Client: A tryptophan on one of the target's helices stands out at this site, alongside several strand residues. The target is a fungal BolA-like protein, and the binder is a nanobody.

Target sequence: MPVSKQLLESLLTEKLSPSHLEVIDTSNGCGQSFDVLVVSSLFEGKSVLQRHRLVNEAAKAEIAEIHAFSQKTYTPEQWRVMVEKQAAQESDQP

Starting nanobody: AVQLQASGGGFVQPGGSLRLSCAASGFTDRVIAYNWFRQAPGKEREFVSEIYDFGGVTYYADSVKGRFTISRDNSKNTVYLQMNSLRAEDTATYYCAKVVLIPKNWLILRYWGQGTQVTVSS

A model of the two together, with the target as the first chain:
């Protein structure tokens, strides 16, 4: 059974209590390749490697079944800073 | 294109209350958050409040904490700002905004609505 976007979202939400989450199936809906972005206070004080371990452990069985899995991990403060900086630099088109 | 319409502004005496609303239309992108900003004459636009779409977490500028409440109505795609205990320094044009994520290259954009005038004066 292929891993679904919805299953992955549910598991990451349950285990990591994210304040923002994006899960993108990069295999055109086939469930074989995913990019994820996770924002969680559980990442505070942790290295990138430690954060990736937390994500991998949250969906260990599911990640083992997919061919490609990439992740971006942020604390809520890192996320707010990055969003504000990017949104301020990118002009809206009213 | 995303369209945002802020309304609910007006004239009010110090200590009064107003409720601003912001209706969003043309939404097709992944929403990160909704914002309220304000700009008084001769000043830079300043942050007032934010509500994140995921989880509903809210943030407030220190100058409005305890007096203003941001909320939303998912069924009407509308964001509100309840403003209580208004002061003369709250006089400004209030703008709502929507922050979205474009997945193609993880692009984050803020779309601004038309402003609504709030004037607090005796």
């Amino acid at each position: 059974m292929p891993v679904s976007k919805q299953l992955l979202e549910s598991l990451l939400t349950e285990k990591l209590s994210p304040s923002h989450l994006e899960v993108i199936d990069t295999s055109n809906g086939c469930g074989q390749s995913f990019d994820v972005l996770v924002v969680s206070s559980l990442f505070e004080g942790k290295s990138v490697l430690q954060r990736h371990r937390l994500v991998n452990e949250a969906a260990k069985a599911e990640i083992a079944e997919i061919h490609a899995f990439s992740q971006k991990t942020y604390t809520p403060e890192q996320w707010r800073v990055m969003v504000e900086k990017q949104a301020a630099q990118e002009s809206d088109q009213p | 294109a995303v369209q945002l319409q802020a309304s609910g502004g007006g004239f009010v005496q110090p200590g009064g209350s107003l409720r601003l609303s912001c209706a969003a239309s043309g939404f097709t992108d992944r929403v990160i958050a909704y914002n309220w900003f304000r700009q008084a004459p001769g000043k830079e636009r300043e942050f007032v409040s934010e509500i994140y779409d995921f989880g509903g977490v809210t943030y407030y500028a220190d100058s409005v904490k305890g007096r203003f409440t941001i909320s939303r109505d998912n069924s009407k795609n509308t964001v509100y700002l309840q403003m209580n205990s208004l002061r003369a320094e709250d006089t400004a044009t209030y703008y709502c905004a929507k922050v979205v994520l474009i997945p193609k290259n993880w692009l984050i954009l803020r779309y601004w609505g038309q402003g609504t005038q709030v004037t607090v004066s005796s």

How should I read the comparisons?

Consultant: Nothing is measured: the structures are computed, and each effect is judged by how a prediction model scores the interface. Each variant is compared with the parent, meaning the best design so far. Numbering runs sequentially along each chain, with no antibody scheme, which makes that tryptophan the target's Trp79.

Client: The binder's Arg30, in CDR1, forms a salt bridge with target Glu22, and its Tyr59, in CDR2, rests against target Arg80. What do R30G and Y59F do together?

Consultant: The variant scores below the parent, and its placement on the target is uncertain. Glycine gives up the charge pair and phenylalanine lacks the hydroxyl, so either loss could matter.

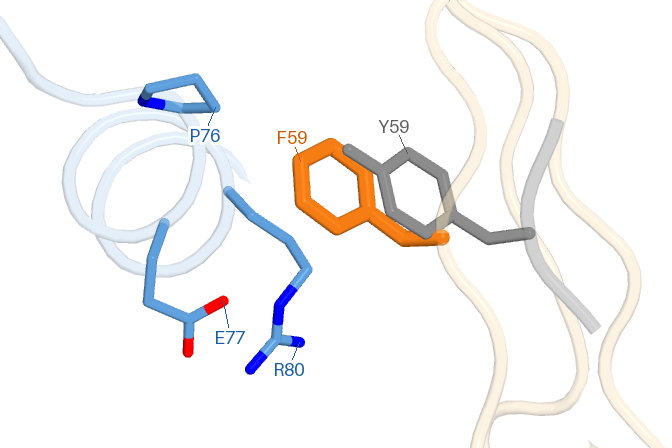
Y59F near target Pro76, Glu77 and Arg80, with the old side chain gray, the new one orange and the target's residues blue. Here and below, any dashes link polar atoms that lie close in one sampled model; the text goes by what most predictions agree on, which may be fewer bonds.

Client: What about G55N? That CDR2 glycine has no consistent contact with the target.

Consultant: It scores far above the parent and takes its place. The new Asn55 lies against target Ser19, while binder Leu107 loses its packing against target Glu90. A small polar side chain probably suits the serine at this strand's end, which glycine has no side chain to reach.

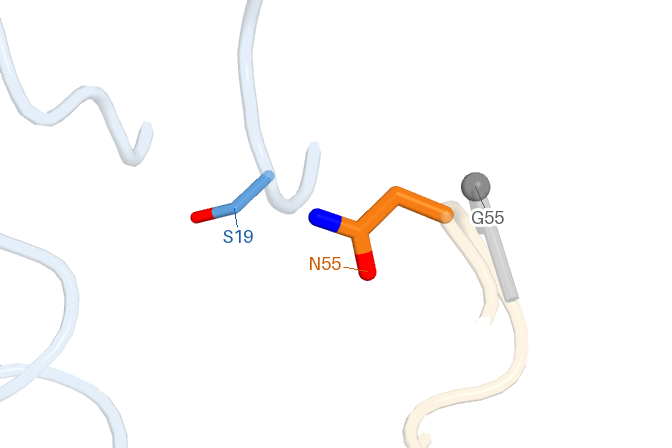
G55N with target Ser19.

Client: In CDR3, Trp106 covers target Glu22, Ile24 and Leu37, and Leu109 meets target Glu90. How does W106F with L109Y fare?

Consultant: This pair scores above the parent, and both mutations are kept. Phe106 retains those contacts and adds target Asp35, Val36 and Lys72. Tyr109 lies against target Ser91, and binder Ile108 gains target Ala87. The smaller ring may settle better on the strands, though the tyrosine could equally account for the gain.

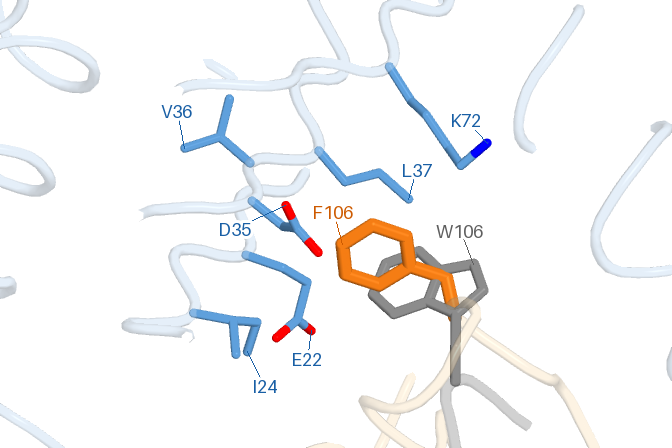
W106F among target Glu22, Ile24, Asp35, Val36, Leu37 and Lys72.

Client: Also in CDR3, Leu107 only grazes target Gln86, whereas Ile108 sits against target Trp79, Met82, Val83, Gln86 and Ala87. What happens with L107R and I108A?

Consultant: The result scores far below the parent. Arg107 forms a salt bridge with target Glu90, but Ala108 keeps only the packing against target Trp79, with a backbone hydrogen bond to Gln86. The nanobody shifts, and its Asn55 leaves target Ser19. I suspect that lost hydrophobic packing along the helix outweighs the new charge pair.

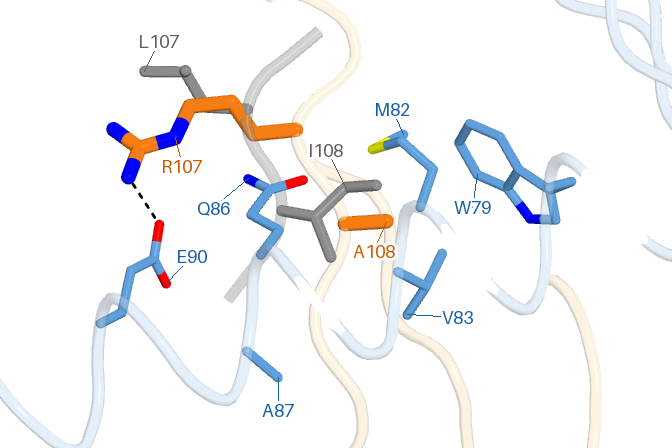
I108A and L107R with target Trp79, Met82, Val83, Gln86, Ala87 and Glu90.

Client: The binder's Leu101, in CDR3, touches target Glu22. What does L101I do?

Consultant: It scores far below the parent, and no reliable arrangement of the complex emerges. Isoleucine branches closer to the backbone, which might disturb the loop in this particular sequence, but there are no trustworthy contacts to explain the drop.

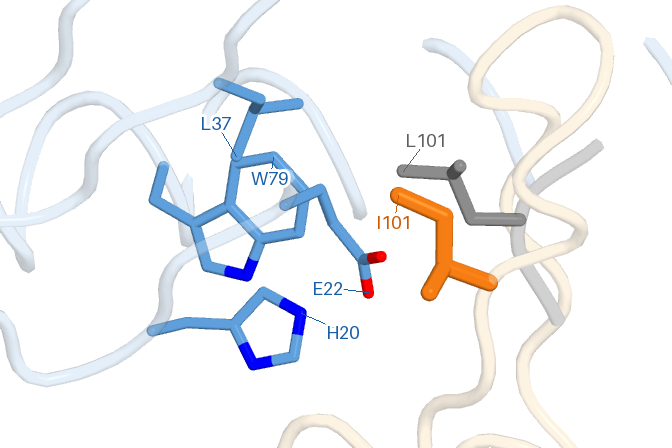
L101I near target His20, Glu22, Leu37 and Trp79.

Client: And L107Y, replacing the binder leucine that brushes target Gln86?

Consultant: That scores about level with the parent, which stays. Tyr107 leans on target Glu90 and hydrogen bonds to it, so an added contact need not improve a design. Perhaps this bond offers little over the ones both groups can make with water.

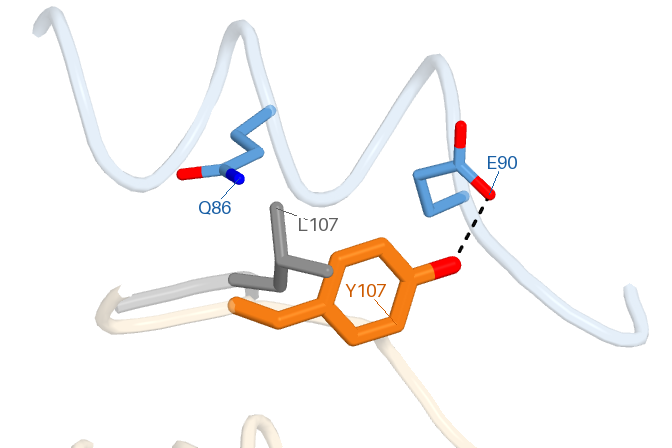
L107Y with target Gln86 and Glu90.

Client: Ile32 in CDR1 contacts target Trp79 and Val83, and Tyr52 in CDR2 lies along target Arg80. How do I32W and Y52F turn out?

Consultant: Together they score far below the parent, leaving the nanobody's position unresolved. Tryptophan may be too bulky beside the target's own Trp79, although the missing tyrosine hydroxyl cannot be ruled out.

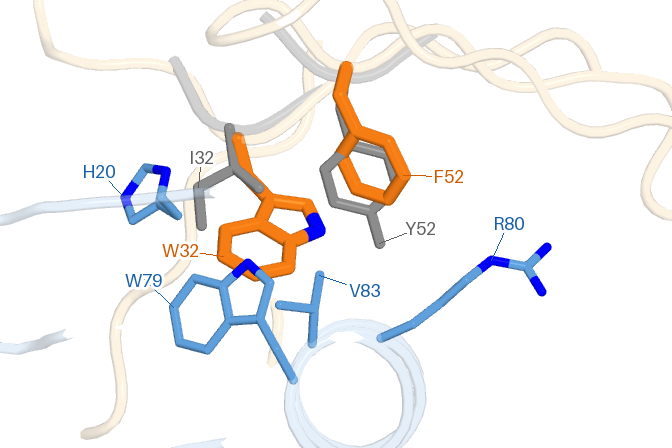
I32W and Y52F laid onto the parent's pose, with target His20, Trp79, Arg80 and Val83.

Client: Phe54 in CDR2 spans target Pro18, Ser19, His20 and Leu21. What if F54Y comes with L107I, at the binder position skimming target Gln86?

Consultant: The variant scores above the parent and is carried forward. Tyr54 lies over target Ser19, His20 and Leu21, Ile107 has no lasting contact, and binder Val99 gains target Ala87. A ring with a polar tip may suit this partly polar edge, but neither mutation can be credited alone.

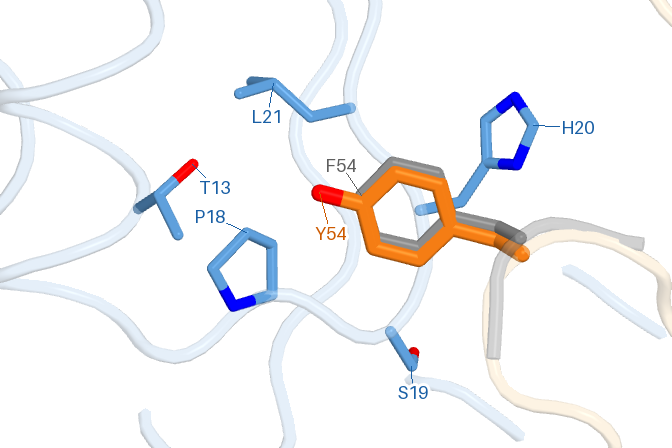
F54Y beside target Thr13, Pro18, Ser19, His20 and Leu21.

Client: Next door, binder Asn55 touches target Ser19. What comes of N55Y?

Consultant: This one scores far below the parent. Tyr55 still reaches target Ser19 and adds Pro18, while binder Ile32 gains target His20 and binder Val99 loses target Ala87. Those contacts do not readily explain so large a fall. Since asparagine outdoes both glycine and tyrosine, the position may prefer a modest polar side chain.

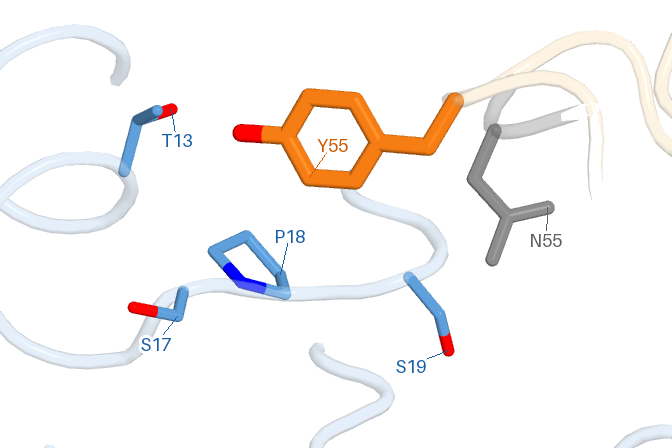
N55Y near target Thr13, Ser17, Pro18 and Ser19.

Client: How about Y59K, where the binder's tyrosine rests against target Arg80?

Consultant: Lysine scores below the parent. It finds no stable contact, the salt bridge from binder Glu50 to target Arg80 disappears, and binder Asn55 leaves target Ser19. An aromatic ring can lie against arginine, whereas another positive charge probably repels it.

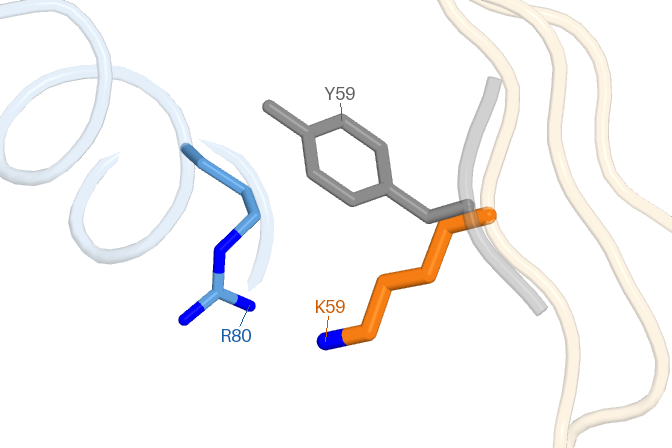
Y59K with target Arg80.

Client: Binder Arg30 pairs with target Glu22 but also sits near the like charge of target Lys5. Binder Phe106 covers the target's strands, including Ile24, Val36 and Leu37. What do R30N and F106I give?

Consultant: They score far below the parent, with no dependable placement. Any relief of repulsion seems outweighed by removing the salt bridge, the flat aromatic ring, or both.

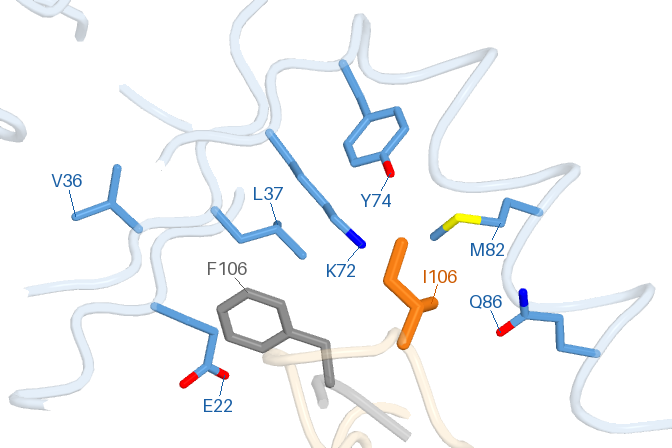
F106I among target Glu22, Val36, Leu37, Lys72, Tyr74, Met82 and Gln86.

Client: Suppose L101I is paired with I107R. In the parent, Leu101 touches target Glu22 and Ile107 has no regular partner.

Consultant: The combination scores above the parent and replaces it. Ile101 still touches target Glu22, and Arg107 forms a salt bridge with target Glu90. Binder Arg30 gains a hydrogen bond to the backbone of target Leu21, while binder Ile108 and Trp112 lose target Ala87 and Pro94, respectively. The new charge pair plausibly helps, given how L101I fares alone. However, the parent also differs between those comparisons, so the effect of Ile101 may depend on its surroundings.

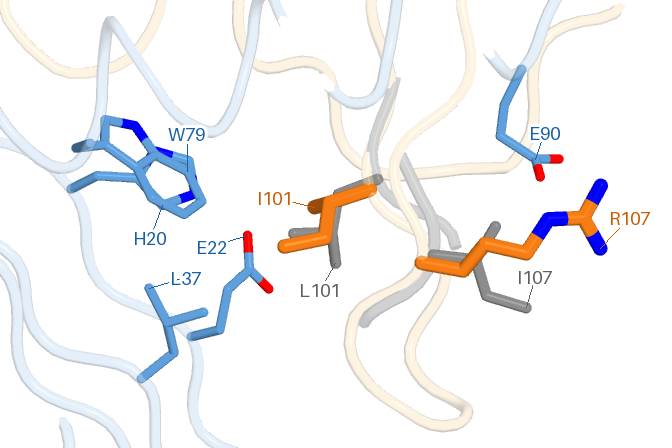
L101I and I107R with target His20, Glu22, Leu37, Trp79 and Glu90.

Client: What does I108A do by itself? Binder Ile108 now nestles against target Trp79, Met82, Val83 and Gln86.

Consultant: Alanine scores far below the parent. It touches target Trp79 and Val83 and has a backbone hydrogen bond to Gln86, but no longer reaches Met82. Binder Ile32 also loses target Val83, and binder Tyr52 moves from target Arg80 to Ser19. With the mutation isolated, it seems that a methyl group cannot fill this patch of helix or hold the neighboring loops in place.

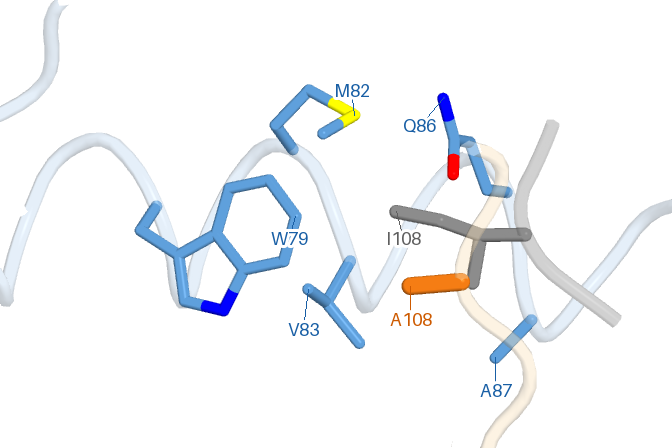
I108A against target Trp79, Met82, Val83, Gln86 and Ala87.

Client: And I108F, putting a ring where isoleucine meets those same helix residues?

Consultant: It too scores far below the parent, and the complex cannot be modelled with confidence. Hydrophobicity alone is apparently insufficient: alanine is probably too small, and phenylalanine too large or differently shaped.

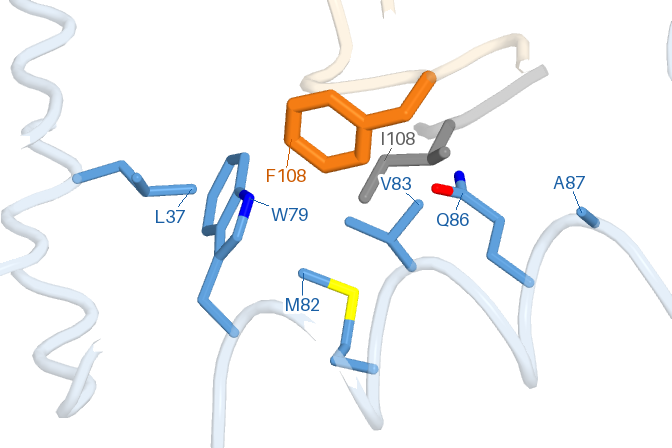
I108F with target Leu37, Trp79, Met82, Val83, Gln86 and Ala87.

Client: Pro103 in CDR3 touches target Ile24. What happens when P103L accompanies I108A, at the binder's contact with the Trp79 helix?

Consultant: That variant scores far below the parent. Leu103 reaches target Glu22 as well as Ile24, but Ala108 is left with target Trp79 and a backbone hydrogen bond to Gln86, and the nanobody moves. This resembles I108A alone, so leucine offers no evident rescue, and its own effect remains unclear.

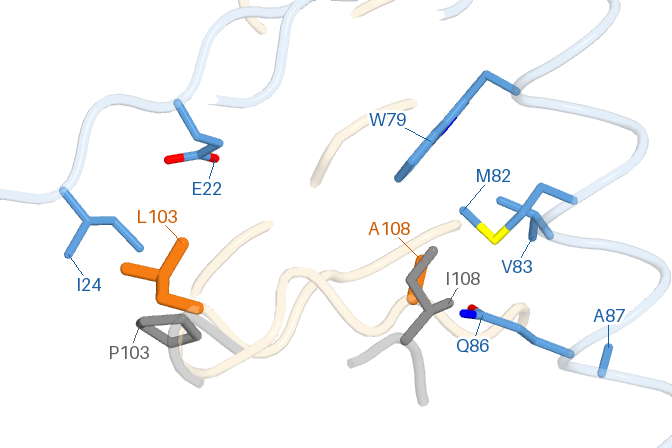
I108A and P103L with target residues including Glu22, Ile24, Trp79 and Gln86.

Client: Binder Arg30 engages target Glu22 and the Leu21 backbone. Arg110, in CDR3, forms a salt bridge with target Glu84, touches Ala87 and shares backbone hydrogen bonds with target Glu90 and Asp92. What about R30G with R110L?

Consultant: The pair scores far below the parent and yields no credible binding position. Both mutations remove a positive partner for a target glutamate, which is a likely cause, though their shares cannot be separated.

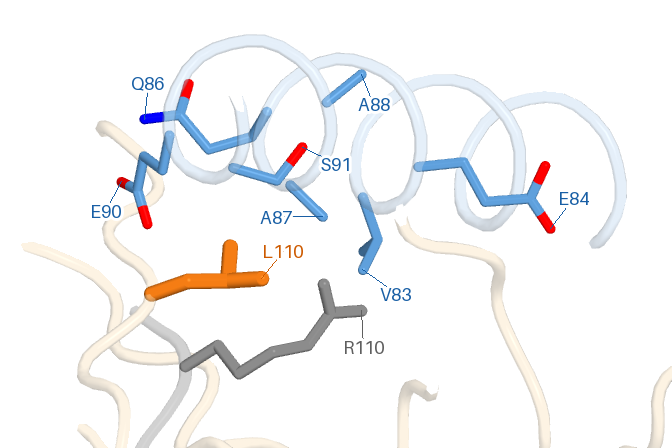
R110L near target residues including Glu84, Ala87, Glu90 and Ser91.

Client: Which design comes out best overall?

Consultant: The one carrying F54Y, G55N, L101I, W106F, L107R and L109Y. It scores far above the starting nanobody, and its interface is predicted with confidence.

Final nanobody: AVQLQASGGGFVQPGGSLRLSCAASGFTDRVIAYNWFRQAPGKEREFVSEIYDYNGVTYYADSVKGRFTISRDNSKNTVYLQMNSLRAEDTATYYCAKVVIIPKNFRIYRYWGQGTQVTVSS

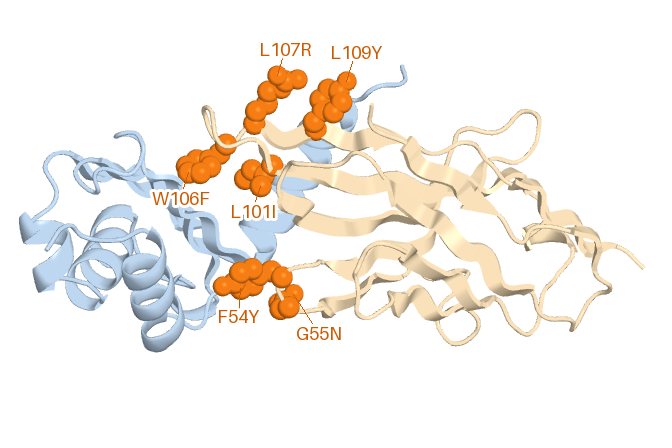
The whole final complex, with the target pale blue, the binder pale orange and the side chains that differ from the start as orange spheres.

Client: So what does this target want from a binder?

Consultant: The predictions favor two hydrophobic contacts from CDR3. The best supported is Ile108, a medium, branched side chain against the target's Trp79, Met82 and Val83. The other is an aromatic Phe106 across the target's strands around Ile24 and Leu37, though that evidence comes from paired mutations.

Around these, they favor complementary charges: binder Arg30, Arg107 and Arg110 facing target Glu22, Glu90 and Glu84, respectively, and binder Glu50 facing target Arg80, with the binder's Tyr52 and Tyr59 alongside. At the edges, they favor an aromatic Tyr54 and a compact, polar Asn55 near target Ser19, and Tyr109 hydrogen bonding to the backbone of target Ser91 and Asp92.

On the binder, they argue against alanine or phenylalanine at 108, a large ring at 55 and a positive charge at 59. Less directly, they discourage extra bulk at 32 and removing the arginines at 30 and 110. Even a conservative swap needs judging in context, since Ile101 is favored here only in a design that also carries Arg107.